The target was a DUF2845 domain-containing protein from an unclassified Acinetobacter.

Target sequence: MKYLIFGVILAFCTTAYAANDSRSVRSPDGVIVILGDSRQKVLDAFRRDRPISVNNYFLDDGRVYGRATDYVYQVDNSNYTITVLRERVYRISWERR

Starting binder: SNNEIPFKFTYPIKPPPGKEPTKEDVAKAIKELAKSDAFSQGNLTDDETKDLKKQFLEEGKKQGYSKDSILKSKSGKYYLQVRIKFKYKQ

Predicted complex (target, then binder):
Amino acid sequence: MKYLIFGVILAFCTTAYAANDSRSVRSPDGVIVILGDSRQKVLDAFRRDRPISVNNYFLDDGRVYGRATDYVYQVDNSNYTITVLRERVYRISWERR
Amino acid sequence: SNNEIPFKFTYPIKPPPGKEPTKEDVAKAIKELAKSDAFSQGNLTDDETKDLKKQFLEEGKKQGYSKDSILKSKSGKYYLQVRIKFKYKQ
């Protein structure tokens, strides 16, 4: 059996491992998504964009709990990860390709 | 073929304390996740969403039975992880 370091996703809480935090992202269609935006806003902003991946999970770090989704999109030369927690954008991070 | 998007679904499995997950525990986790809104995400049509959910149910049984999809954290919690390569419809 393989151990998932699921609780170590505490990188949300204190440390961005190899990724850069951002408060916003501009979609290729020119729509700005910010922290606190709805899931629907993310989907609409990226309506014409195929995500690189979609990861659905439960976030549980002792302080924050809920269903989360990581949407990964390529925007320019970067991969943006938009984390939606309980239907609101919880974190936006990016990593240069 | 090459127009596949990887979806990953991770969900807690709750076996009795001190016990490893059984097939029944995995089946419950699959059902609980299938009732969630996890499948109405992304830029999918209603038909594609139904297809993704159908694929999840099929793959969840296959992967869950093999235990390749069962993960254990350092704290001893168990999680189901199902991976699907989903093909967009034209």
């Amino acid at each position: 059996m393989k151990y998932l370091i699921f609780g170590v996703i505490l990188a949300f809480c204190t440390t961005a491992y190899a990724a850069n935090d951002s408060r916003s992202v501009r979609s290729p269609d020119g729509v700005i998504v910010i922290l606190g935006d709805s899931r629907q806003k993310v989907l609409d902003a990226f309506r014409r964009d195929r995500p690189i991946s979609v990861n659905n999970y439960f976030l549980d770090d002792g302080r924050v709990y809920g269903r989360a989704t990581d949407y990964v999109y390529q925007v320019d030369n970067s991969n943006y990860t938009i984390t939606v927690l309980r239907e609101r954008v919880y974190r936006i991070s990016w990593e240069r390709r | 073929s090459n127009n596949e998007i990887p979806f990953k679904f991770t969900y807690p499995i709750k076996p009795p304390p001190g016990k490893e997950p059984t097939k029944e525990d995995v089946a419950k986790a699959i059902k609980e996740l299938a009732k969630s809104d996890a499948f109405s995400q992304g830029n999918l049509t209603d038909d594609e969403t139904k297809d993704l959910k159908k694929q999840f149910l099929e793959e969840g049984k296959k992967q869950g039975y093999s235990k390749d999809s069962i993960l254990k954290s350092k704290s001893g919690k168990y999680y189901l992880q199902v991976r699907i390569k989903f093909k967009y419809k034209q």

All structures were modeled rather than measured, so every effect on binding is a prediction.

The predicted effect of p.Phe7Leu was weaker binding than in the starting design. Phe7, in the binder's first strand, had rested against target Val54, whereas the leucine mutant could not be placed on the target with confidence. The smaller side chain may have covered the valine less well, but its contacts remained uncertain. The starting design stayed as the current lead.

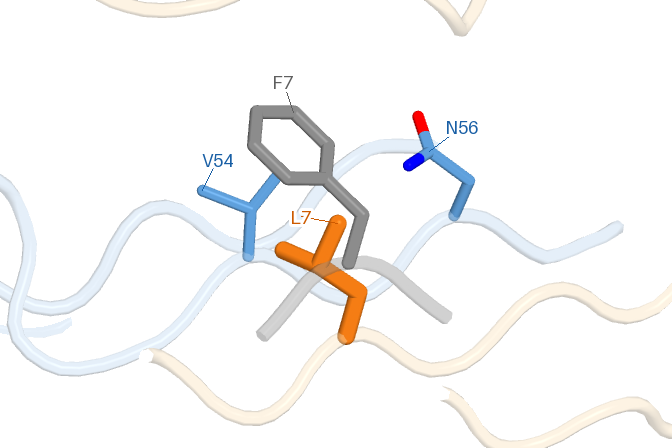
The p.Phe7Leu substitution with target Val54 and Asn56, showing the old side chain in gray, the new one in orange and target residues in blue. Dashes in these pictures mark polar contacts in a single prediction; the discussion ignores those that don't recur across predictions.

Checked computationally, p.Lys8Ser looked like a wash. Lys8, also in the first strand, had formed backbone-to-backbone hydrogen bonds with target Val54 and Asn56 while lying against Asn55. Serine kept that pairing, hydrogen-bonded to Asn55 and added a bond from its own backbone to Asn56. The main chain seemed to matter more than the side chain here, and the substitution was not kept.

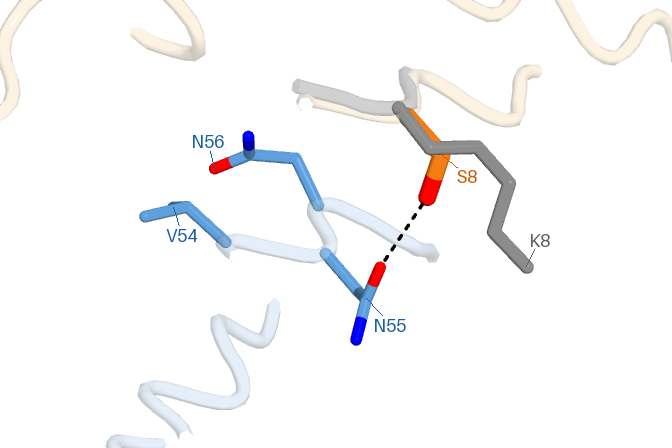
The p.Lys8Ser substitution with target Val54, Asn55 and Asn56.

Following p.Tyr79His/p.Gln81Asp, the binder was predicted to bind about as strongly as before. Neither third-strand position touched the target consistently, before or after. The binder shifted and its Lys77 lost a salt bridge to target Asp60, with no evident net cost. The current lead was unchanged.

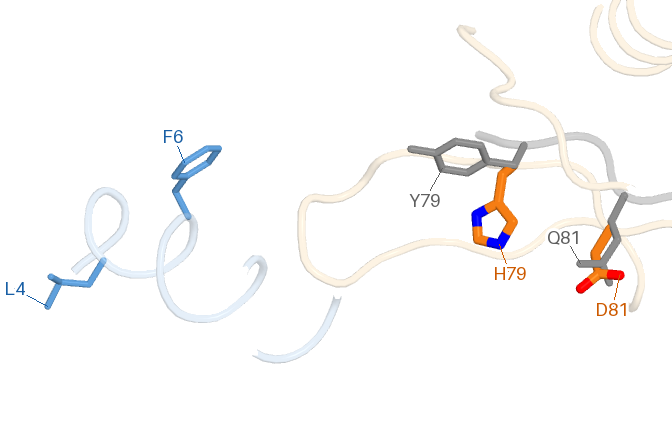
The p.Tyr79His/p.Gln81Asp substitutions with target Leu4 and Phe6.

The expected effect of p.Lys72Pro/p.Tyr88Ile was neither stronger nor weaker binding. In the binder's second strand, Lys72 had grazed target Leu4, and proline grazed target Val8 instead. In a binder loop, isoleucine gave up the contact of Tyr88 with target Arg50. The binder also moved, bringing its Asn43 against target Leu43, so gains and losses may have offset each other. Neither substitution was retained.

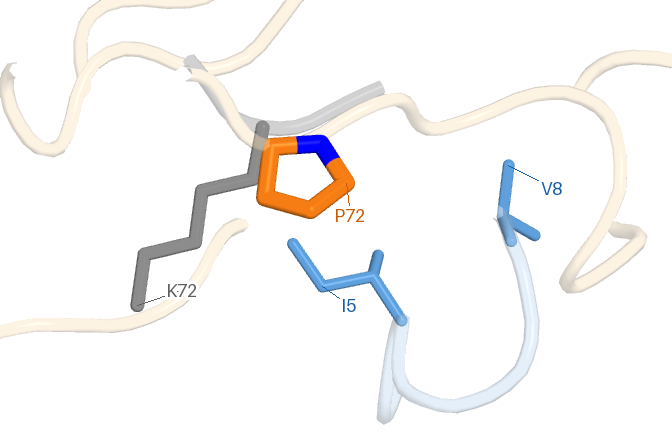
The p.Lys72Pro substitution with target Ile5 and Val8, the old binder overlaid on the new pose.

In the models, p.Pro6Asp looked like an upgrade. Pro6, in the first strand, had lain against target Ser53 and paired with the backbone of Val54. Aspartate kept those contacts and extended the backbone pairing to target Ile52. Proline has no amide hydrogen to donate, so the gain plausibly came from restoring that donor rather than from adding a charge. Elsewhere, binder Ile5 reached target Ser53, binder Asn43 met target Pro51, and binder Glu48 formed a salt bridge with target Arg50. This mutant became the current lead.

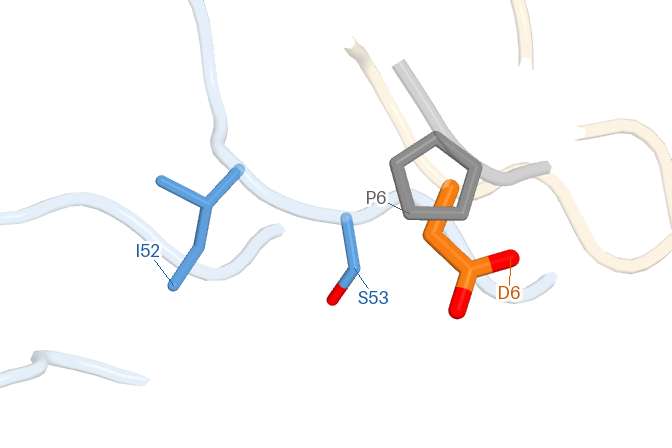
The p.Pro6Asp substitution with target Ile52 and Ser53.

Following p.Gly42Asn, the binder was predicted to bind far more strongly. The loop residue itself made only glancing contact, with target Leu43 as glycine and with target Val54 and Tyr71 as asparagine. Its neighbors changed more. The backbone of binder Gln41 gained a hydrogen bond to target Tyr71, while binder Asn43 left target Pro51 to settle against Leu43 and bond to its backbone. Replacing a flexible glycine may have favored a loop shape that presented these neighbors better. The substitution joined Asp6 in the current lead.

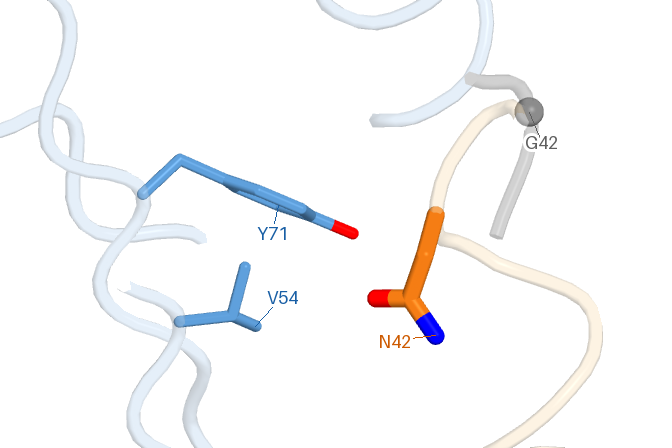
The p.Gly42Asn substitution with target Val54 and Tyr71, the old binder overlaid on the new pose.

The predicted effect of p.Leu44Gln was much weaker binding. Both leucine and glutamine at this loop position only brushed target Arg50. The side chain of binder Thr10 lost its hydrogen bond to the backbone of target Asn56, although binder Gln41 and Asn43 gained bonds to target Arg39 and Arg50, respectively. That exchange hardly explained so large a drop. Leucine may instead have given the loop hydrophobic support within the binder, and it stayed in the current lead.

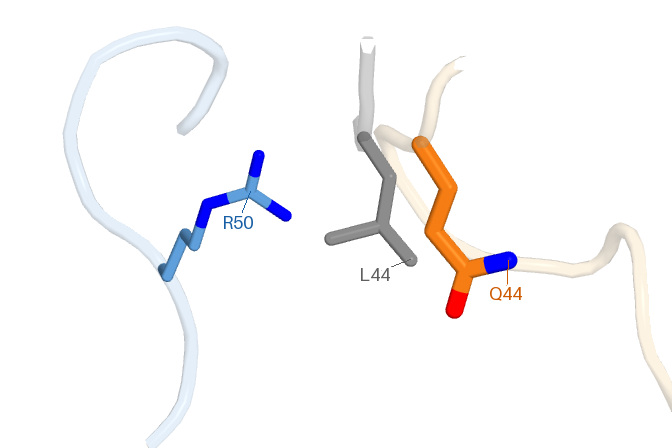
The p.Leu44Gln substitution with target Arg50.

Checked computationally, p.Tyr11Trp/p.Ser75Lys looked like an improvement. In the first strand, Tyr11 had made no lasting target contact, while the larger tryptophan just reached target Phe58 and Arg67. In a binder loop, Ser75 had skimmed target Asp60, and the longer, positively charged lysine formed a salt bridge with it. Binder Gln41 also gained a hydrogen bond to target Arg39. The charge pairing was a plausible contributor, but neither substitution was tested alone. Both entered the current lead.

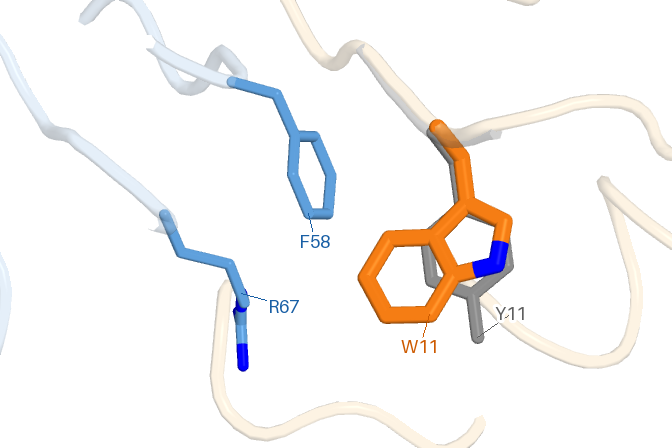
The p.Tyr11Trp substitution with target Phe58 and Arg67.

After p.Tyr88His, the binder was expected to hold the target more weakly. Tyr88 had leaned on target Arg50, and histidine made no stable contact. A broad tyrosine ring can suit the flat end of an arginine, but isoleucine had lost the same contact in the earlier double mutant without a net penalty. The value of Tyr88 may therefore have depended on the pose and the surrounding sequence. Tyrosine was kept.

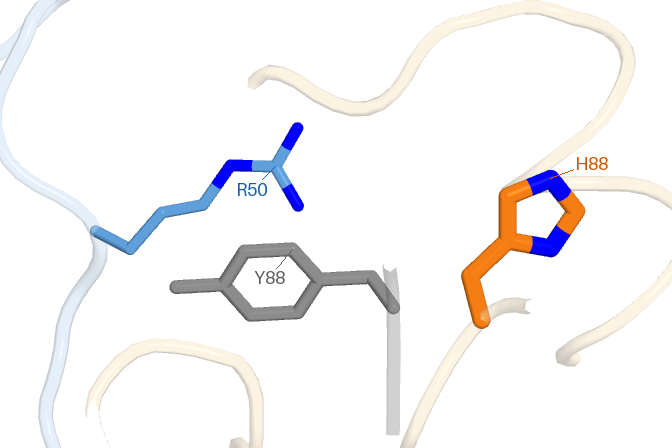
The p.Tyr88His substitution with target Arg50.

The predicted effect of p.Asp37Trp was weaker binding. In the current lead, loop residue Asp37 formed a salt bridge with target Arg67. Tryptophan instead lay against target Asn56 and Arg67, and binder Ala38 also met Asn56. Meanwhile, binder Thr10 lost its side-chain bond to target Asn56, binder Gln41 its bond to target Arg39, and binder Tyr79 its contact with target Phe58. Added bulk apparently did not repay the loss of a charge pair and these other contacts, and the mutant was dropped.

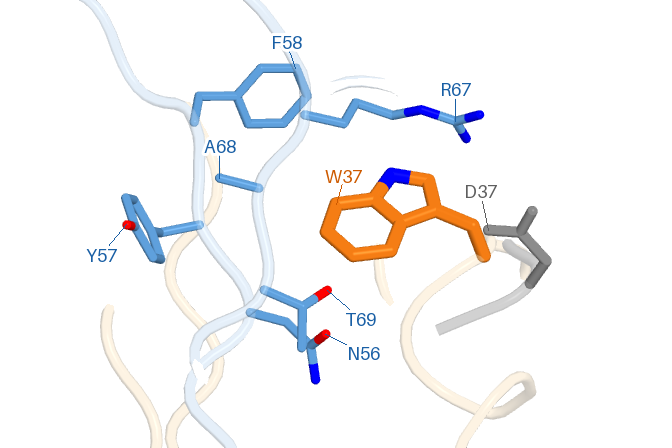
The p.Asp37Trp substitution with target Asn56, Tyr57, Phe58, Arg67, Ala68 and Thr69.

When modeled, p.Phe7Tyr/p.Glu48Lys looked like a downgrade. Tyrosine sat against target Val54 as phenylalanine had. In the binder's second helix, lysine lost the salt bridge from Glu48 to target Arg50 and found no regular partner, although the backbone of binder Asn2 gained a hydrogen bond to that arginine. The charge reversal, the added hydroxyl near a nonpolar contact, or both could have been responsible. Neither was carried forward.

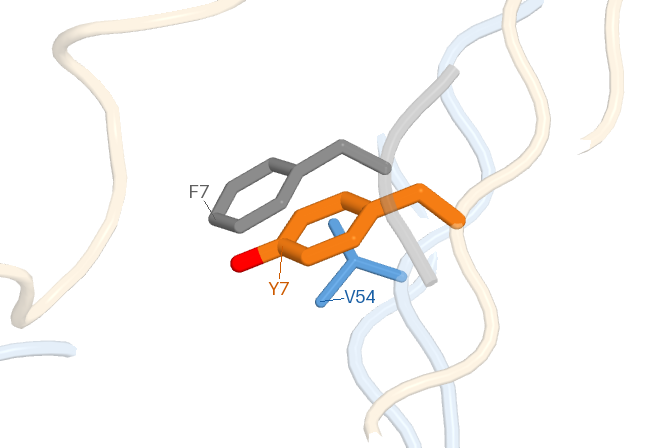
The p.Phe7Tyr substitution with target Val54.

Following p.Phe86Tyr, the binder was predicted to bind more weakly. Neither residue at this third-strand position engaged the target consistently, so the contacts offered no explanation. The hydroxyl might have disturbed the binder's own packing. The current lead kept Phe86.

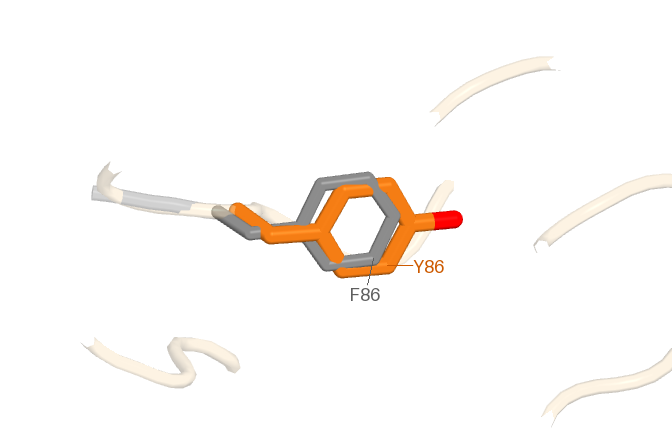
The p.Phe86Tyr substitution, with no target residue near enough to be drawn.

The expected effect of p.Glu48Asp was little change in binding. Aspartate kept the negative charge in the second helix but lost the salt bridge to target Arg50, presumably for lack of reach. Binder Leu44 and the backbone of binder Asn43 engaged that arginine instead. The side-chain bond from binder Thr10 to target Asn56 and the contact of binder Tyr79 with target Phe58 also disappeared, suggesting that none of the lost interactions was indispensable. The current lead stood.

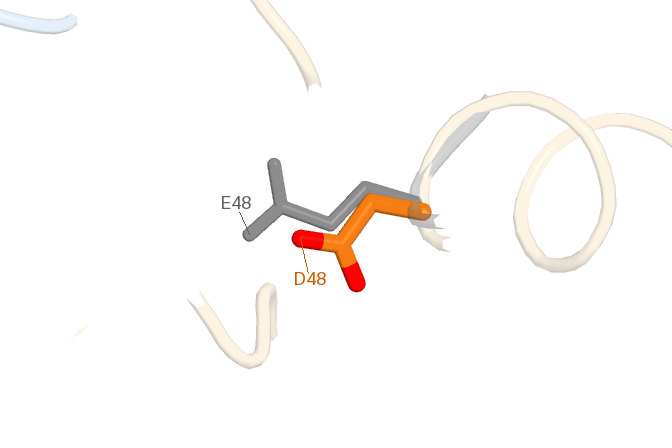
The p.Glu48Asp substitution, with the old binder overlaid on the new pose and no target residue near enough to be drawn.

Modeled again, now in the current lead, p.Phe7Leu looked like a severe downgrade. Leucine still met target Val54, but the binder shifted and its Asn43 came against target Pro51. Together with the earlier leucine result, this suggested that the flat phenyl ring helped seat the first strand in a way that a branched side chain could not. The substitution was rejected.

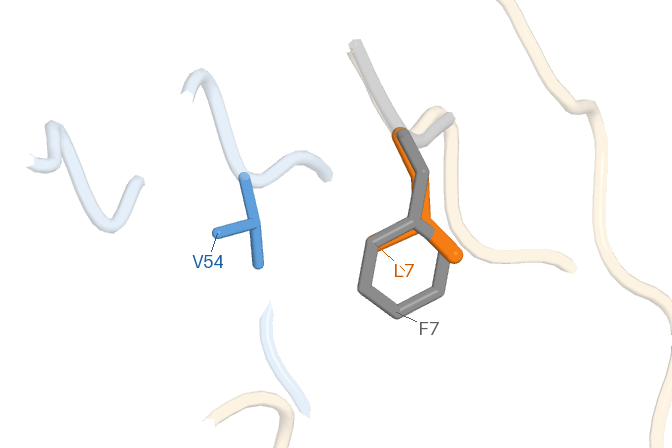
The p.Phe7Leu substitution with target Val54, the old binder overlaid on the new pose.

With p.Phe7His, the binder was expected to bind far more weakly. Histidine preserved the contact with target Val54, so no lost partner accounted for the result. Its ring is smaller and more polar than that of phenylalanine and probably made a poorer match for the valine. Phe7 stayed.

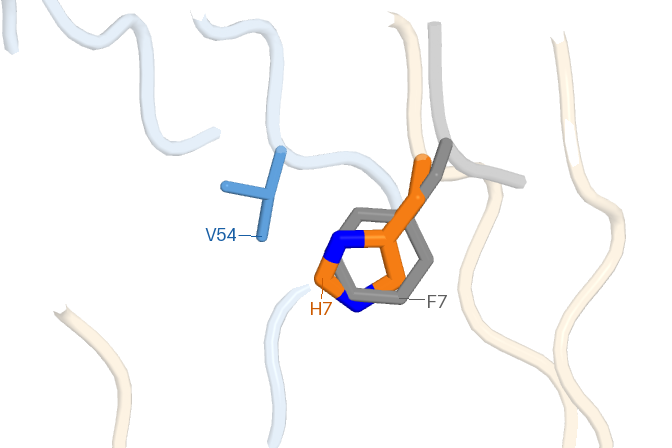
The p.Phe7His substitution with target Val54.

The computed effect of p.Leu44Glu was much weaker binding. Like leucine, glutamate only grazed target Arg50, and it formed no salt bridge despite its opposite charge. The interface contacts again left the loss unexplained, but the similar results for glutamine and glutamate pointed to a need for a hydrophobic residue in this part of the loop. Leu44 was retained.

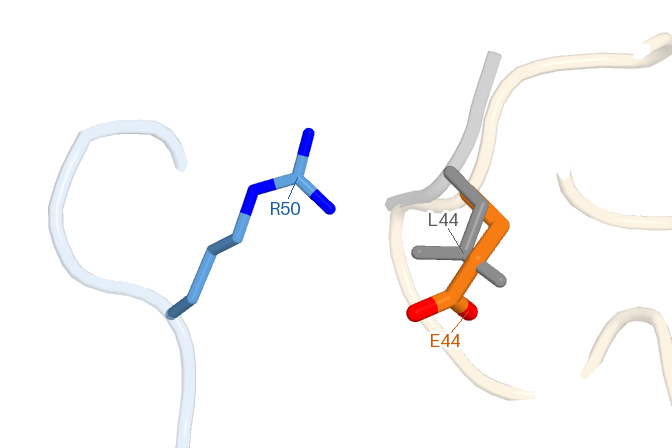
The p.Leu44Glu substitution with target Arg50.

Checked computationally, p.Ile5Phe looked like a large step down. Ile5, in the binder's first strand, had nestled against target Arg50, Pro51 and Ser53. Phenylalanine kept Pro51 but exchanged the others for Ile52 and Val54. Farther away, binder Thr10 lost its side-chain bond to target Asn56 and binder Tyr79 left target Phe58. Those distant losses had been tolerated with p.Glu48Asp, so a poor local fit of the larger ring seemed the likelier cause. The mutant was set aside.

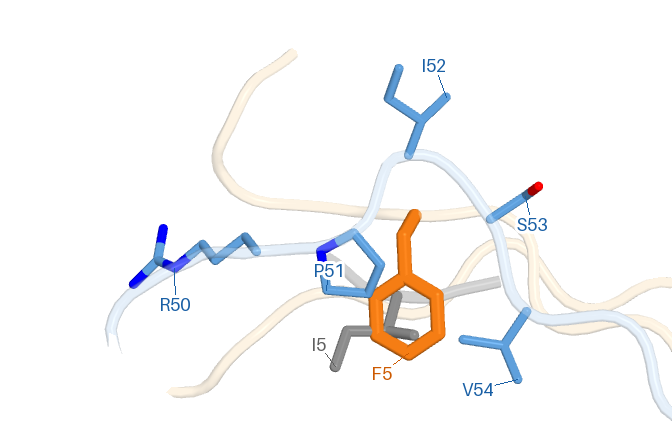
The p.Ile5Phe substitution with target Arg50, Pro51, Ile52, Ser53 and Val54.

Following p.Pro12His, predicted binding was about as strong as before. Proline and histidine at this first-strand position both rested on target Phe58, suggesting that either ring offered an adequate surface. The substitution was not adopted.

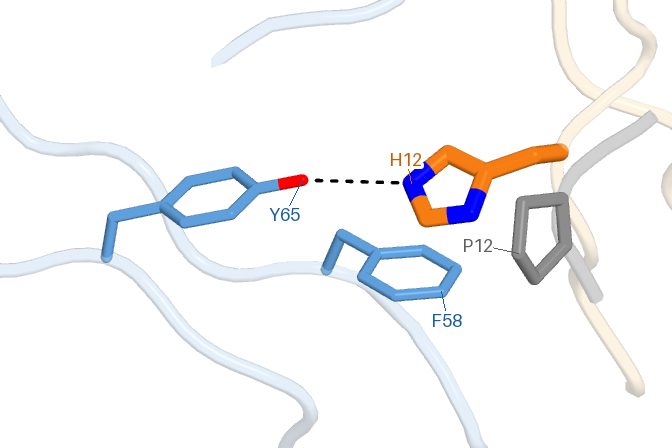
The p.Pro12His substitution with target Phe58 and Tyr65.

The best design overall carried p.Pro6Asp/p.Tyr11Trp/p.Gly42Asn/p.Ser75Lys. It was predicted to bind far more strongly than the starting design, and its interface was modeled with confidence.

Final binder: SNNEIDFKFTWPIKPPPGKEPTKEDVAKAIKELAKSDAFSQNNLTDDETKDLKKQFLEEGKKQGYSKDSILKSKKGKYYLQVRIKFKYKQ

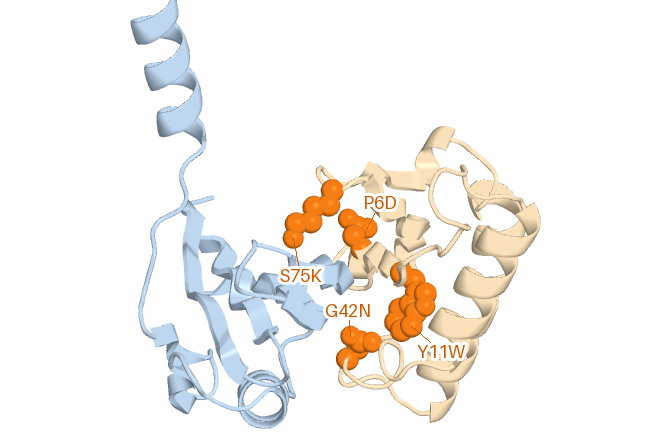
The final complex, with the target in pale blue, the binder in pale orange and the side chains that differ from the start as orange spheres.

The predictions favored a binder whose first strand paired with the target backbone at Ile52, Val54 and Asn56, through binder positions 6, 8 and 10. Aspartate did better than proline at position 6, probably by supplying a backbone donor, while position 8 tolerated serine and position 12 histidine. The nonpolar contacts along this strand were more selective: binder Ile5 was preferred against target Arg50, Pro51 and Ser53, and binder Phe7 against target Val54.

Beside the strand, the models favored a binder loop with asparagine at 42 and hydrophobic leucine at 44, in which polar Gln41 bonded to target Arg39 and Tyr71 and polar Asn43 to the backbone of target Leu43. They also favored acidic binder Asp37 opposite target Arg67, and basic binder Lys75 opposite target Asp60 in combination with binder Trp11. Binder Tyr88 was worth keeping against target Arg50, whereas the salt bridge from binder Glu48 appeared replaceable.

The binder changes most clearly disfavored were phenylalanine at 5, leucine or histidine at 7, and glutamine or glutamate at 44. Smaller predicted losses came with tryptophan at 37, tyrosine at 86, histidine at 88, and tyrosine at 7 combined with lysine at 48. The results at Leu44 and Phe86 argued for preserving the binder's hydrophobic residues at those positions even though they made little or no contact with the target.